# Reshaping a nanobody against a helix-turn-helix protein

The starting design is a 123-residue nanobody that sets all three CDR loops against its target, a helix-turn-helix domain-containing protein.

Target sequence: MIPIEEKRVAYRHPQLRELQARQESGFFLHPQVQLAWVEMAAELGTQALVVGILLQFRFLLSQKESVTLPKNFLARFGISRGAKQRALKNLENAGLVRVSRVTGHSSRIAPLKI

Starting nanobody: QVQLQESGGGLVQAGGSLRLSCAASGQTDDVRSTGWFRQAPGKEREFVALILRVRDRTYYADSVQGRFTISRDNAETTVYLQMNSLKPEDTAVYYCAASRRFYATRVEEAAYWGQGTQVTVSS

Here is the predicted structure of the unmutated complex.
């Protein structure tokens, strides 16, 4: 049984290790994802929310200033190329992400702190 | 698009209060935040307060924190700025601004502007 206060436990904490052992597979969302950011992304619709959560996952895992969102990765979650582009445009227009575009390279995206 | 009309400005003594109103009309579907900026003579336009469409989250410039309150009416078409404990340095033209961004505290992030309303705080 995962405790009701699971969200306050850091991933490197002994309780986090126990929670991972109780699950059959997978990663967790980083506890430093701003809930206000997620709430704003959700207001833009389900596809924007899904892309936003996946962006946060890759961004915090990478510890880089920006990340790419490969089509193959998004496809695992039912996000088509068109849906990705629309979601990123909506997130960018709403001020939740910064998209850096360099000719000949995949776009790099970073979530903006609130 | 979006039209913004401010009202409620005027002359008030220091320590007094005023309430500004900003009525929005037109196609507001993509407006995600509404806020107030002000411009004193000889100065650049500066951020005052912001209210977001999402859960009416609010943000304030440090200079007005605790004295000013931004809010929205039940019909969600009018945004108010309650200004209490006014000081002479609050004297400025106050502008309503609407943005397509949620967190829009910079002048260049506003998509629409009102014409402004004068607030004068006398000593």
């Amino acid at each position: 049984m995962i405790p009701i206060e699971e969200k306050r436990v850091a991933y490197r904490h002994p309780q986090l290790r126990e929670l991972q052992a109780r699950q059959e597979s997978g990663f967790f969302l980083h506890p430093q994802v701003q809930l206000a950011w997620v709430e704003m992304a959700a207001e833009l619709g389900t596809q924007a929310l899904v892309v936003g959560i996946l962006l946060q996952f890759r961004f915090l895992l990478s510890q880089k200033e920006s990340v790419t969102l490969p089509k193959n990765f998004l496809a695992r979650f039912g996000i088509s190329r068109g849906a990705k582009q629309r979601a990123l445009k909506n997130l960018e227009n709403a001020g939740l992400v910064r998209v850096s575009r360099v000719t000949g390279h995949s776009s790099r995206i970073a979530p903006l702190k609130i | 698009q979006v039209q913004l009309q401010e009202s409620g400005g005027g002359l008030v003594q220091a320590g007094g209060s005023l309430r500004l109103s900003c009525a929005a009309s037109g196609q507001t579907d993509d407006v995600r935040s509404t806020g107030w900026f002000r411009q004193a003579p000889g100065k650049e336009r500066e951020f005052v307060a912001l209210i977001l469409r999402v859960r009416d989250r609010t943000y304030y410039a440090d200079s007005v924190q605790g004295r000013f309150t931004i809010s929205r009416d039940n019909a969600e078409t009018t945004v108010y700025l309650q200004m209490n404990s006014l000081k002479p340095e609050d004297t400025a033209v106050y502008y309503c601004a609407a943005s397509r961004r949620f967190y829009a505290t910079r002048v260049e992030e506003a998509a629409y502007w009102g014409q402004g309303t004068q607030v004068t705080v006398s000593s």

Every effect here rests on how a prediction model rates the interface, so structures and outcomes alike are computed, not measured. Numbering is sequential along each chain, with no antibody scheme.

The binder's CDR2 lies along a target helix: R53 and R55 form salt bridges with target E43 and E39, respectively, while L52 rests on target M40 and V54 on E39. In CDR1, R32 leans on target L44 and A94. In CDR3, R101 lies against target A94 and G95, and F102 nestles among target M40, E43, L44, A94 and L96.

Each design modifies the best so far, called the incumbent.

## F102V

Following F102V, the predicted complex is far less stable. The binder's phenylalanine spans a largely hydrophobic patch, and its backbone hydrogen-bonds to that of target A94. With valine, no reliable pose emerges, perhaps because it cannot reproduce the ring's fit. The starting design remains the incumbent.

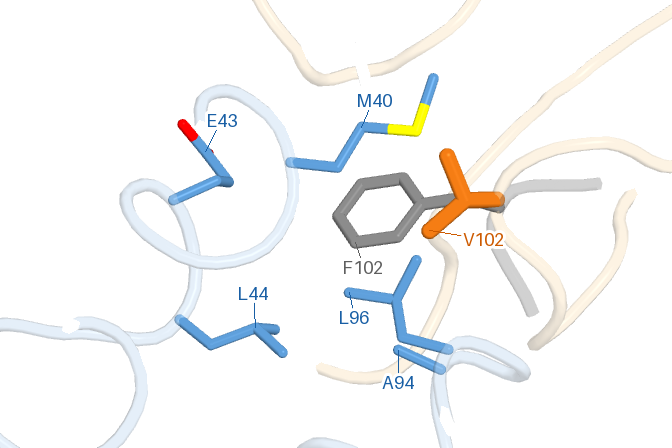
F102V, with the old side chain in gray, the new one in orange, and target M40, E43, L44, A94 and L96 in blue. Only one of the repeated predictions is pictured each time, with dashes for its possible hydrogen bonds; the text goes by what most predictions agree on, which may be fewer bonds.

## R57F

R57F seems to leave predicted affinity about intact. In CDR2, R57 only grazes target A36, E39 and M40. The phenylalanine instead meets target A94 and G95, with the nanobody in a different pose. This arrangement offers no clear advantage and is not kept.

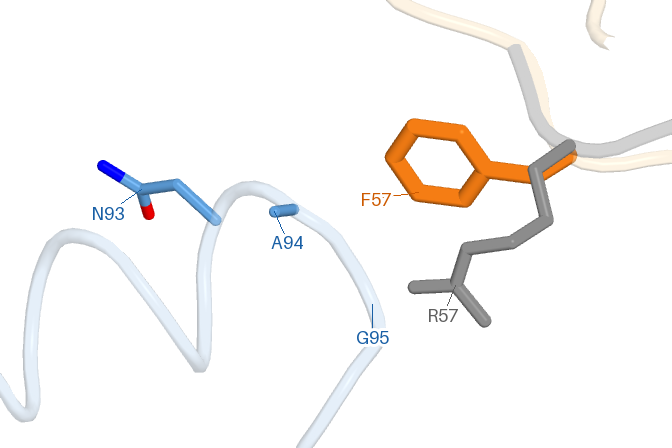
R57F beside target N93, A94 and G95, with the old binder laid onto the new pose.

## R101N

R101N is expected to lower affinity sharply. The binder's long arginine covers target A94 and G95, where a helix gives way to a loop. Asparagine, shorter and neutral, may be unable to take its place. The design cannot be placed with confidence and is dropped.

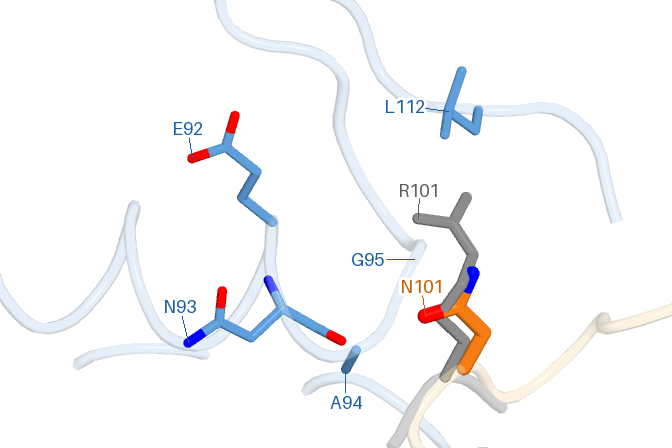
R101N near target E92, N93, A94, G95 and L112.

## R53L

When R53L is modeled, the complex is destabilized. Leucine cannot form the arginine's salt bridge with target E43, a plausible cause, though the new pose is too uncertain to confirm it. R53 stays.

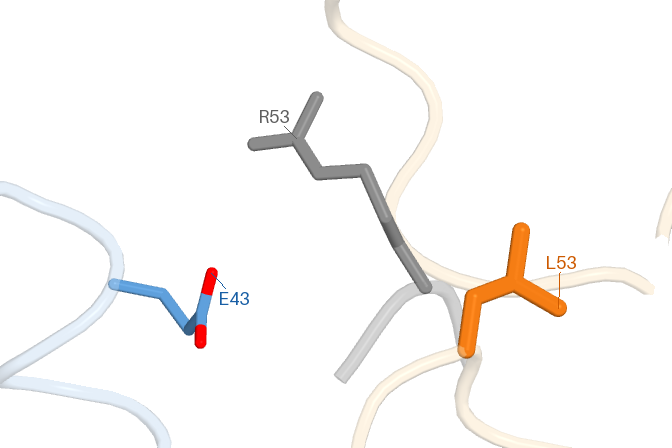
R53L beside target E43.

## V54I + Y59N

V54I + Y59N, placed in the incumbent, appears unfavorable to predicted binding. Binder V54 sits against target E39, while Y59 just brushes target M40 and I114. The pair enlarges one side chain and removes the other's ring, leaving no dependable pose. Either could be responsible, and neither is kept.

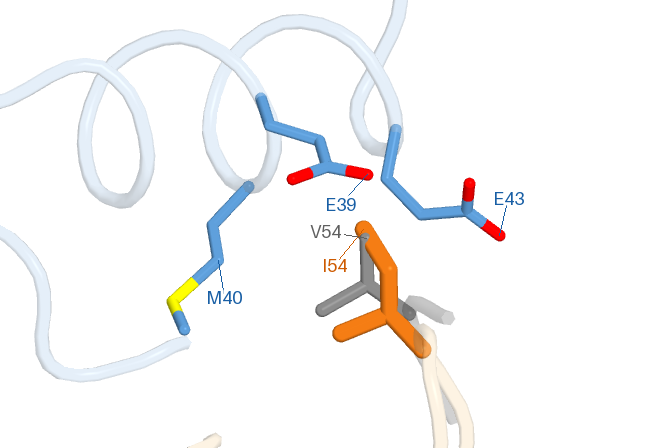
V54I with target E39, M40 and E43.

## Y103V + V107P

Following Y103V + V107P, the modeled complex is more stable. Neither original CDR3 residue holds a steady contact, but the new V103 packs against target I114, a natural match of aliphatic side chains. Binder P107 makes no lasting contact, though proline might restrict the loop's shape. Their contributions cannot be separated, and both enter the new incumbent.

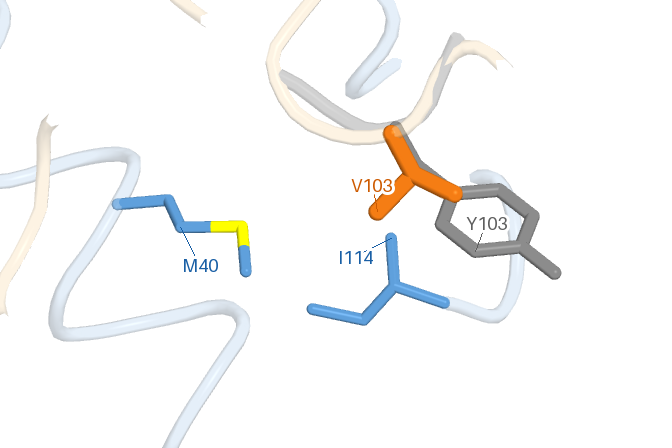
Y103V with target M40 and I114.

## R57K + F102H

R57K + F102H seems to diminish predicted affinity greatly. Lysine preserves the charge at a lightly engaged binder position, while histidine puts a smaller, more polar ring where phenylalanine meets target M40, L44 and L96. No convincing pose results. Histidine is the likelier culprit, though this pair alone cannot show that, and the incumbent stands.

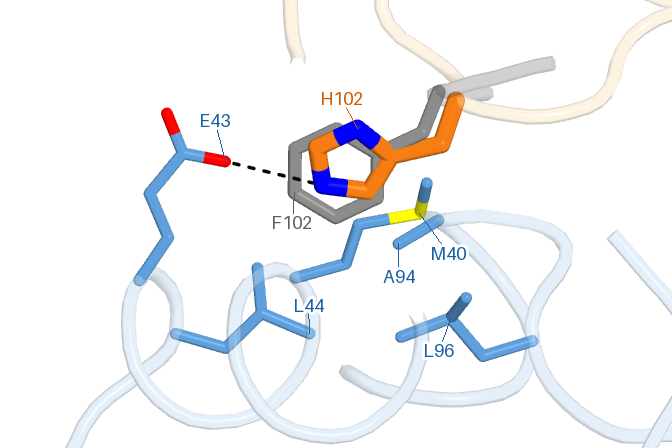
F102H among target M40, E43, L44, A94 and L96.

## Y59W + R100E

Y59W + R100E is expected to lower affinity substantially. Tryptophan settles on target M40, which the tyrosine only skims, and binder position 100 stays in marginal contact with target N93 and A94 despite its reversed charge.

Elsewhere, binder R53 loses its salt bridge with target E43, and V54 comes away from target E39 and M40. One closer contact apparently cannot offset a disturbed CDR2. Which substitution causes the disturbance is unresolved, and both are discarded.

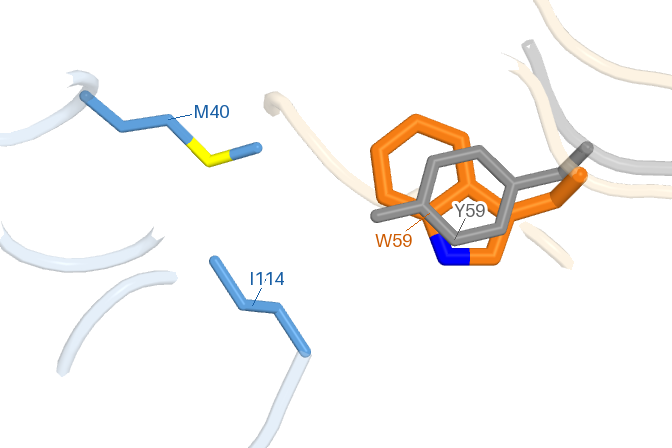
Y59W beside target M40 and I114.

## R32V

When R32V is modeled, the complex loses stability. The binder's arginine reaches target L44 and A94, whereas valine makes no consistent contact. Arginine's long carbon stem can serve as a packing surface, and valine is probably too short to do the same here. R32 is retained.

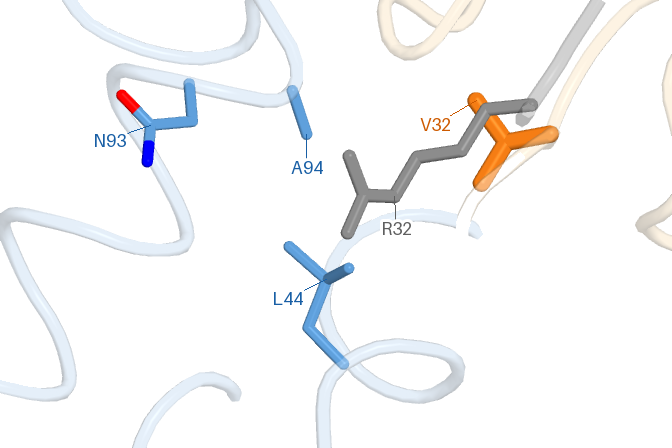
R32V near target L44, N93 and A94.

## R55I

R55I appears roughly inconsequential for predicted binding. Isoleucine gives up the salt bridge with target E39 but still lies against that residue and adds target M40. Binder V54 shifts from target E39 and M40 to E43, while R53 loses its bridge to E43. New packing may compensate for the lost charge pairs, but the incumbent is unchanged.

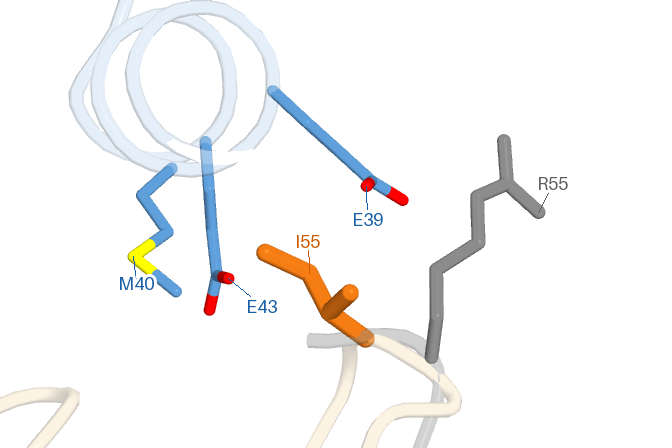
R55I with target E39, M40 and E43.

## R100Y

Following R100Y, the computed complex is much less stable. Binder R100 has only glancing contact with target N93 and A94, yet the tyrosine design has no trustworthy pose. The contacts do not explain so large a loss. The arginine stays.

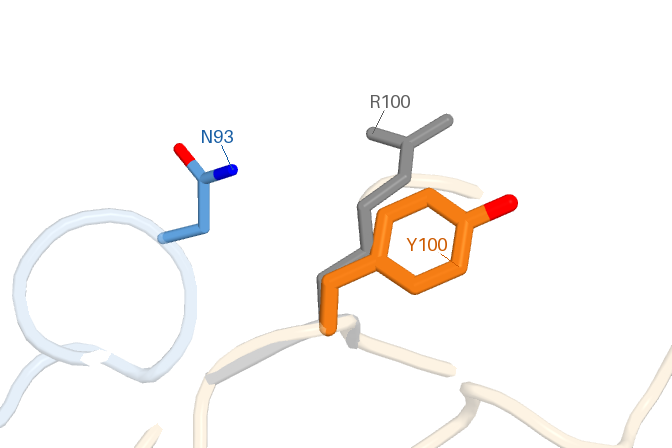
R100Y near target N93, with the variant laid onto the earlier design's pose.

## F102H

F102H alone seems to diminish predicted affinity severely. Again the nanobody cannot be positioned reliably, so histidine does this damage without R57K. Aromatic character is evidently not enough: the patch around target M40, L44 and L96 probably prefers a larger, nonpolar ring. The incumbent keeps F102.

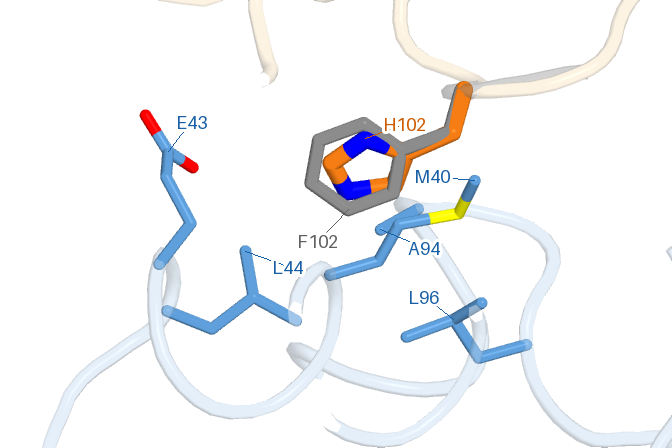
F102H overlaid on the earlier design's pose, among target M40, E43, L44, A94 and L96.

## R101E + F102L

R101E + F102L is expected to reduce affinity steeply. Glutamate reverses the binder's charge beside target A94 and G95, while leucine offers the hydrophobic patch a nonpolar side chain without a flat ring. Charge, shape or both may matter, but there is no credible pose to judge from. The pair is set aside.

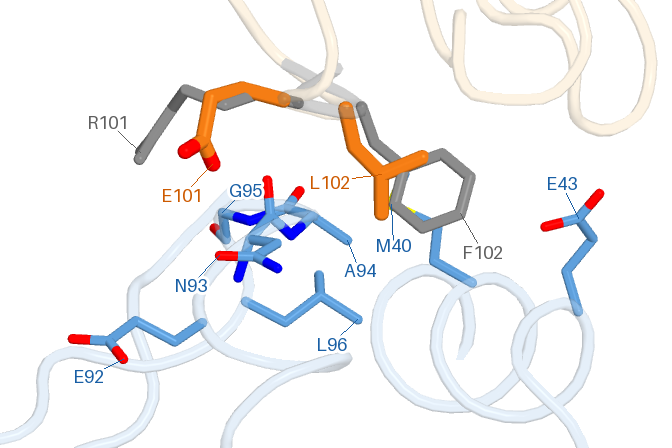
R101E + F102L overlaid on the earlier design's pose, with target M40, E43 and E92 through L96.

## R101K + F102K

When R101K + F102K is modeled, the complex is strongly destabilized. Lysine conserves the charge at binder position 101, but at 102 it would bring a charge against target M40, L44 and L96. Burying it there is probably costly, although the pose is unresolved and R101K may contribute. Neither is carried forward.

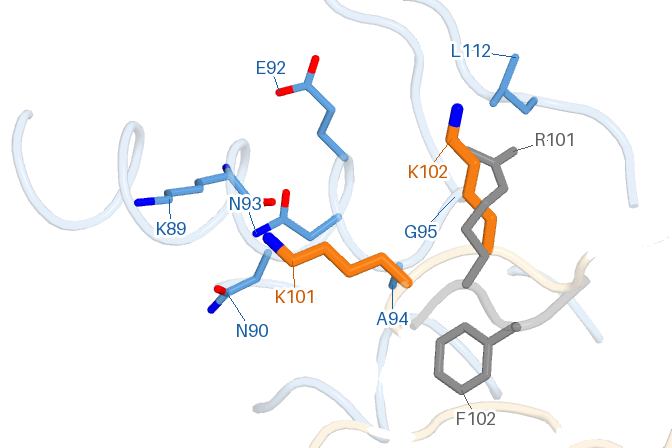
R101K + F102K overlaid on the earlier design's pose, near target K89, N90, E92 through G95 and L112.

## R101S + F102Y

R101S + F102Y appears highly unfavorable to predicted binding. Serine removes most of the side chain that covers target A94 and G95, and tyrosine adds a hydroxyl to the ring facing the hydrophobic patch. No firm pose emerges, and tyrosine's own effect remains unknown. The incumbent holds.

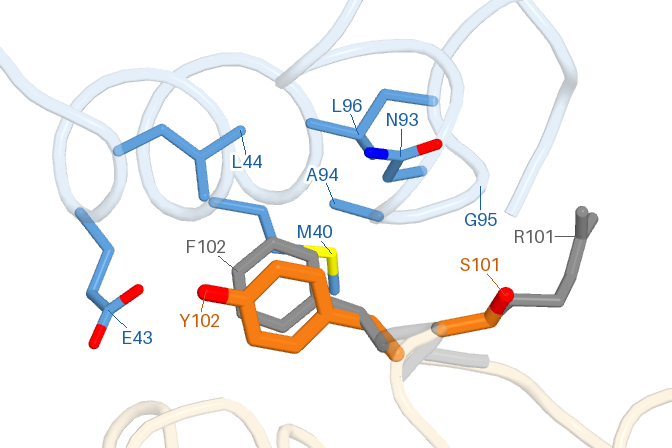
R101S + F102Y overlaid on the earlier design's pose, with target M40, E43, L44 and N93 through L96.

## L52V

Following L52V, the predicted complex is more stable. Leucine presses on target M40, whereas the shorter valine hardly reaches it. Meanwhile, binder V54 gains contact with target E43. Trimming one side chain may let its CDR2 neighbor settle better along the helix. This design becomes the incumbent.

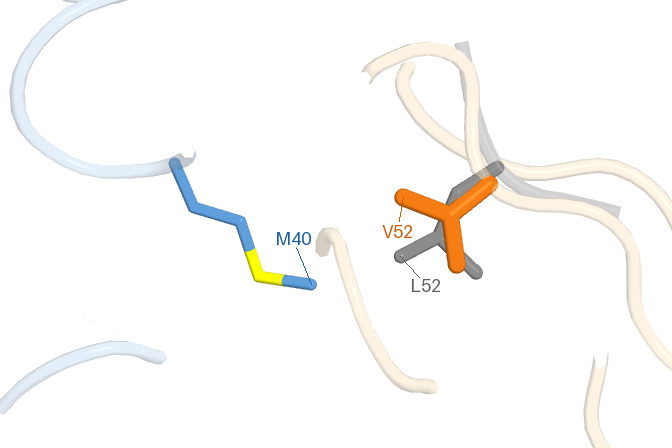
L52V beside target M40.

## Y59P + R101N

Y59P + R101N seems to cut predicted affinity drastically. In the current incumbent, binder Y59 hydrogen-bonds to the backbone of target I114. Proline removes that tyrosine, and asparagine shortens the side chain lying on target A94 and G95, leaving no well-defined pose. R101N alone is very damaging in the starting design and may suffice here. Both are rejected.

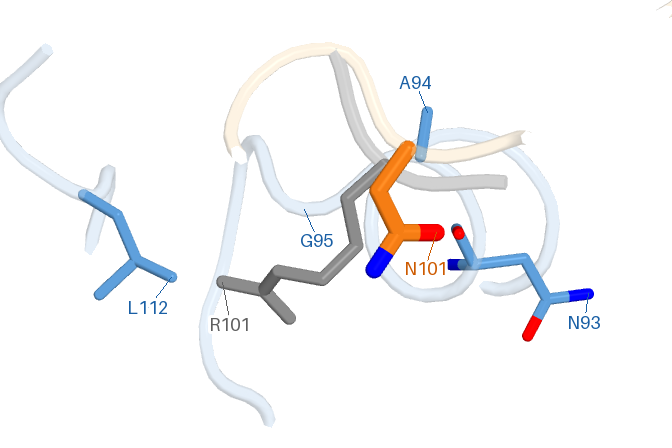
R101N near target N93, A94, G95 and L112.

## The final design

The best design carries L52V + Y103V + V107P. It is predicted to bind far better than the start, with moderate confidence in the modeled interface.

Final nanobody: QVQLQESGGGLVQAGGSLRLSCAASGQTDDVRSTGWFRQAPGKEREFVALIVRVRDRTYYADSVQGRFTISRDNAETTVYLQMNSLKPEDTAVYYCAASRRFVATRPEEAAYWGQGTQVTVSS

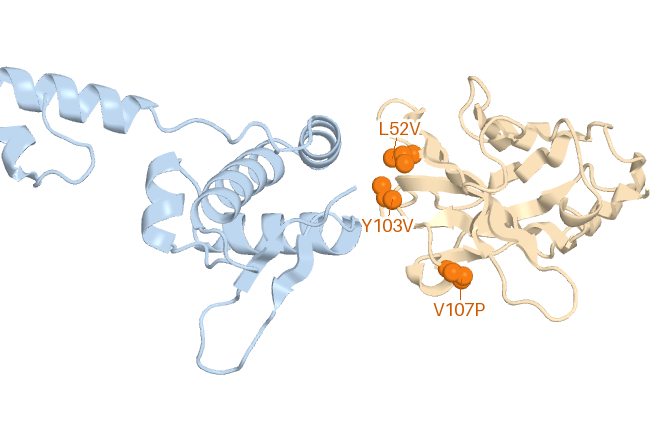
The whole final complex, with the target in pale blue, the binder in pale orange, and the side chains changed by L52V + Y103V + V107P as orange spheres.

## What this target wants from a binder

The predictions favor phenylalanine at binder position 102, on the hydrophobic patch formed by target M40, L44, A94 and L96. Beside it, they favor long arginines: R101 over target A94 and G95, and R32 reaching target L44 and A94.

Along the target's acidic helix, they favor binder R53 paired with E43, and compact valines at binder positions 52 and 54. Position 55 accepts either arginine, for a salt bridge with target E39, or isoleucine, for packing. At target I114, the favored design offers a hydrogen bond from Y59 and nonpolar contact from V103, whose benefit is seen only together with P107.

The models argue against small or polar replacements for binder F102, shortening R32 or R101, and swapping R53 for leucine. Light contact does not make a position free to change, either: both designs that replace binder R100 fare far worse, so the predictions favor keeping that arginine too.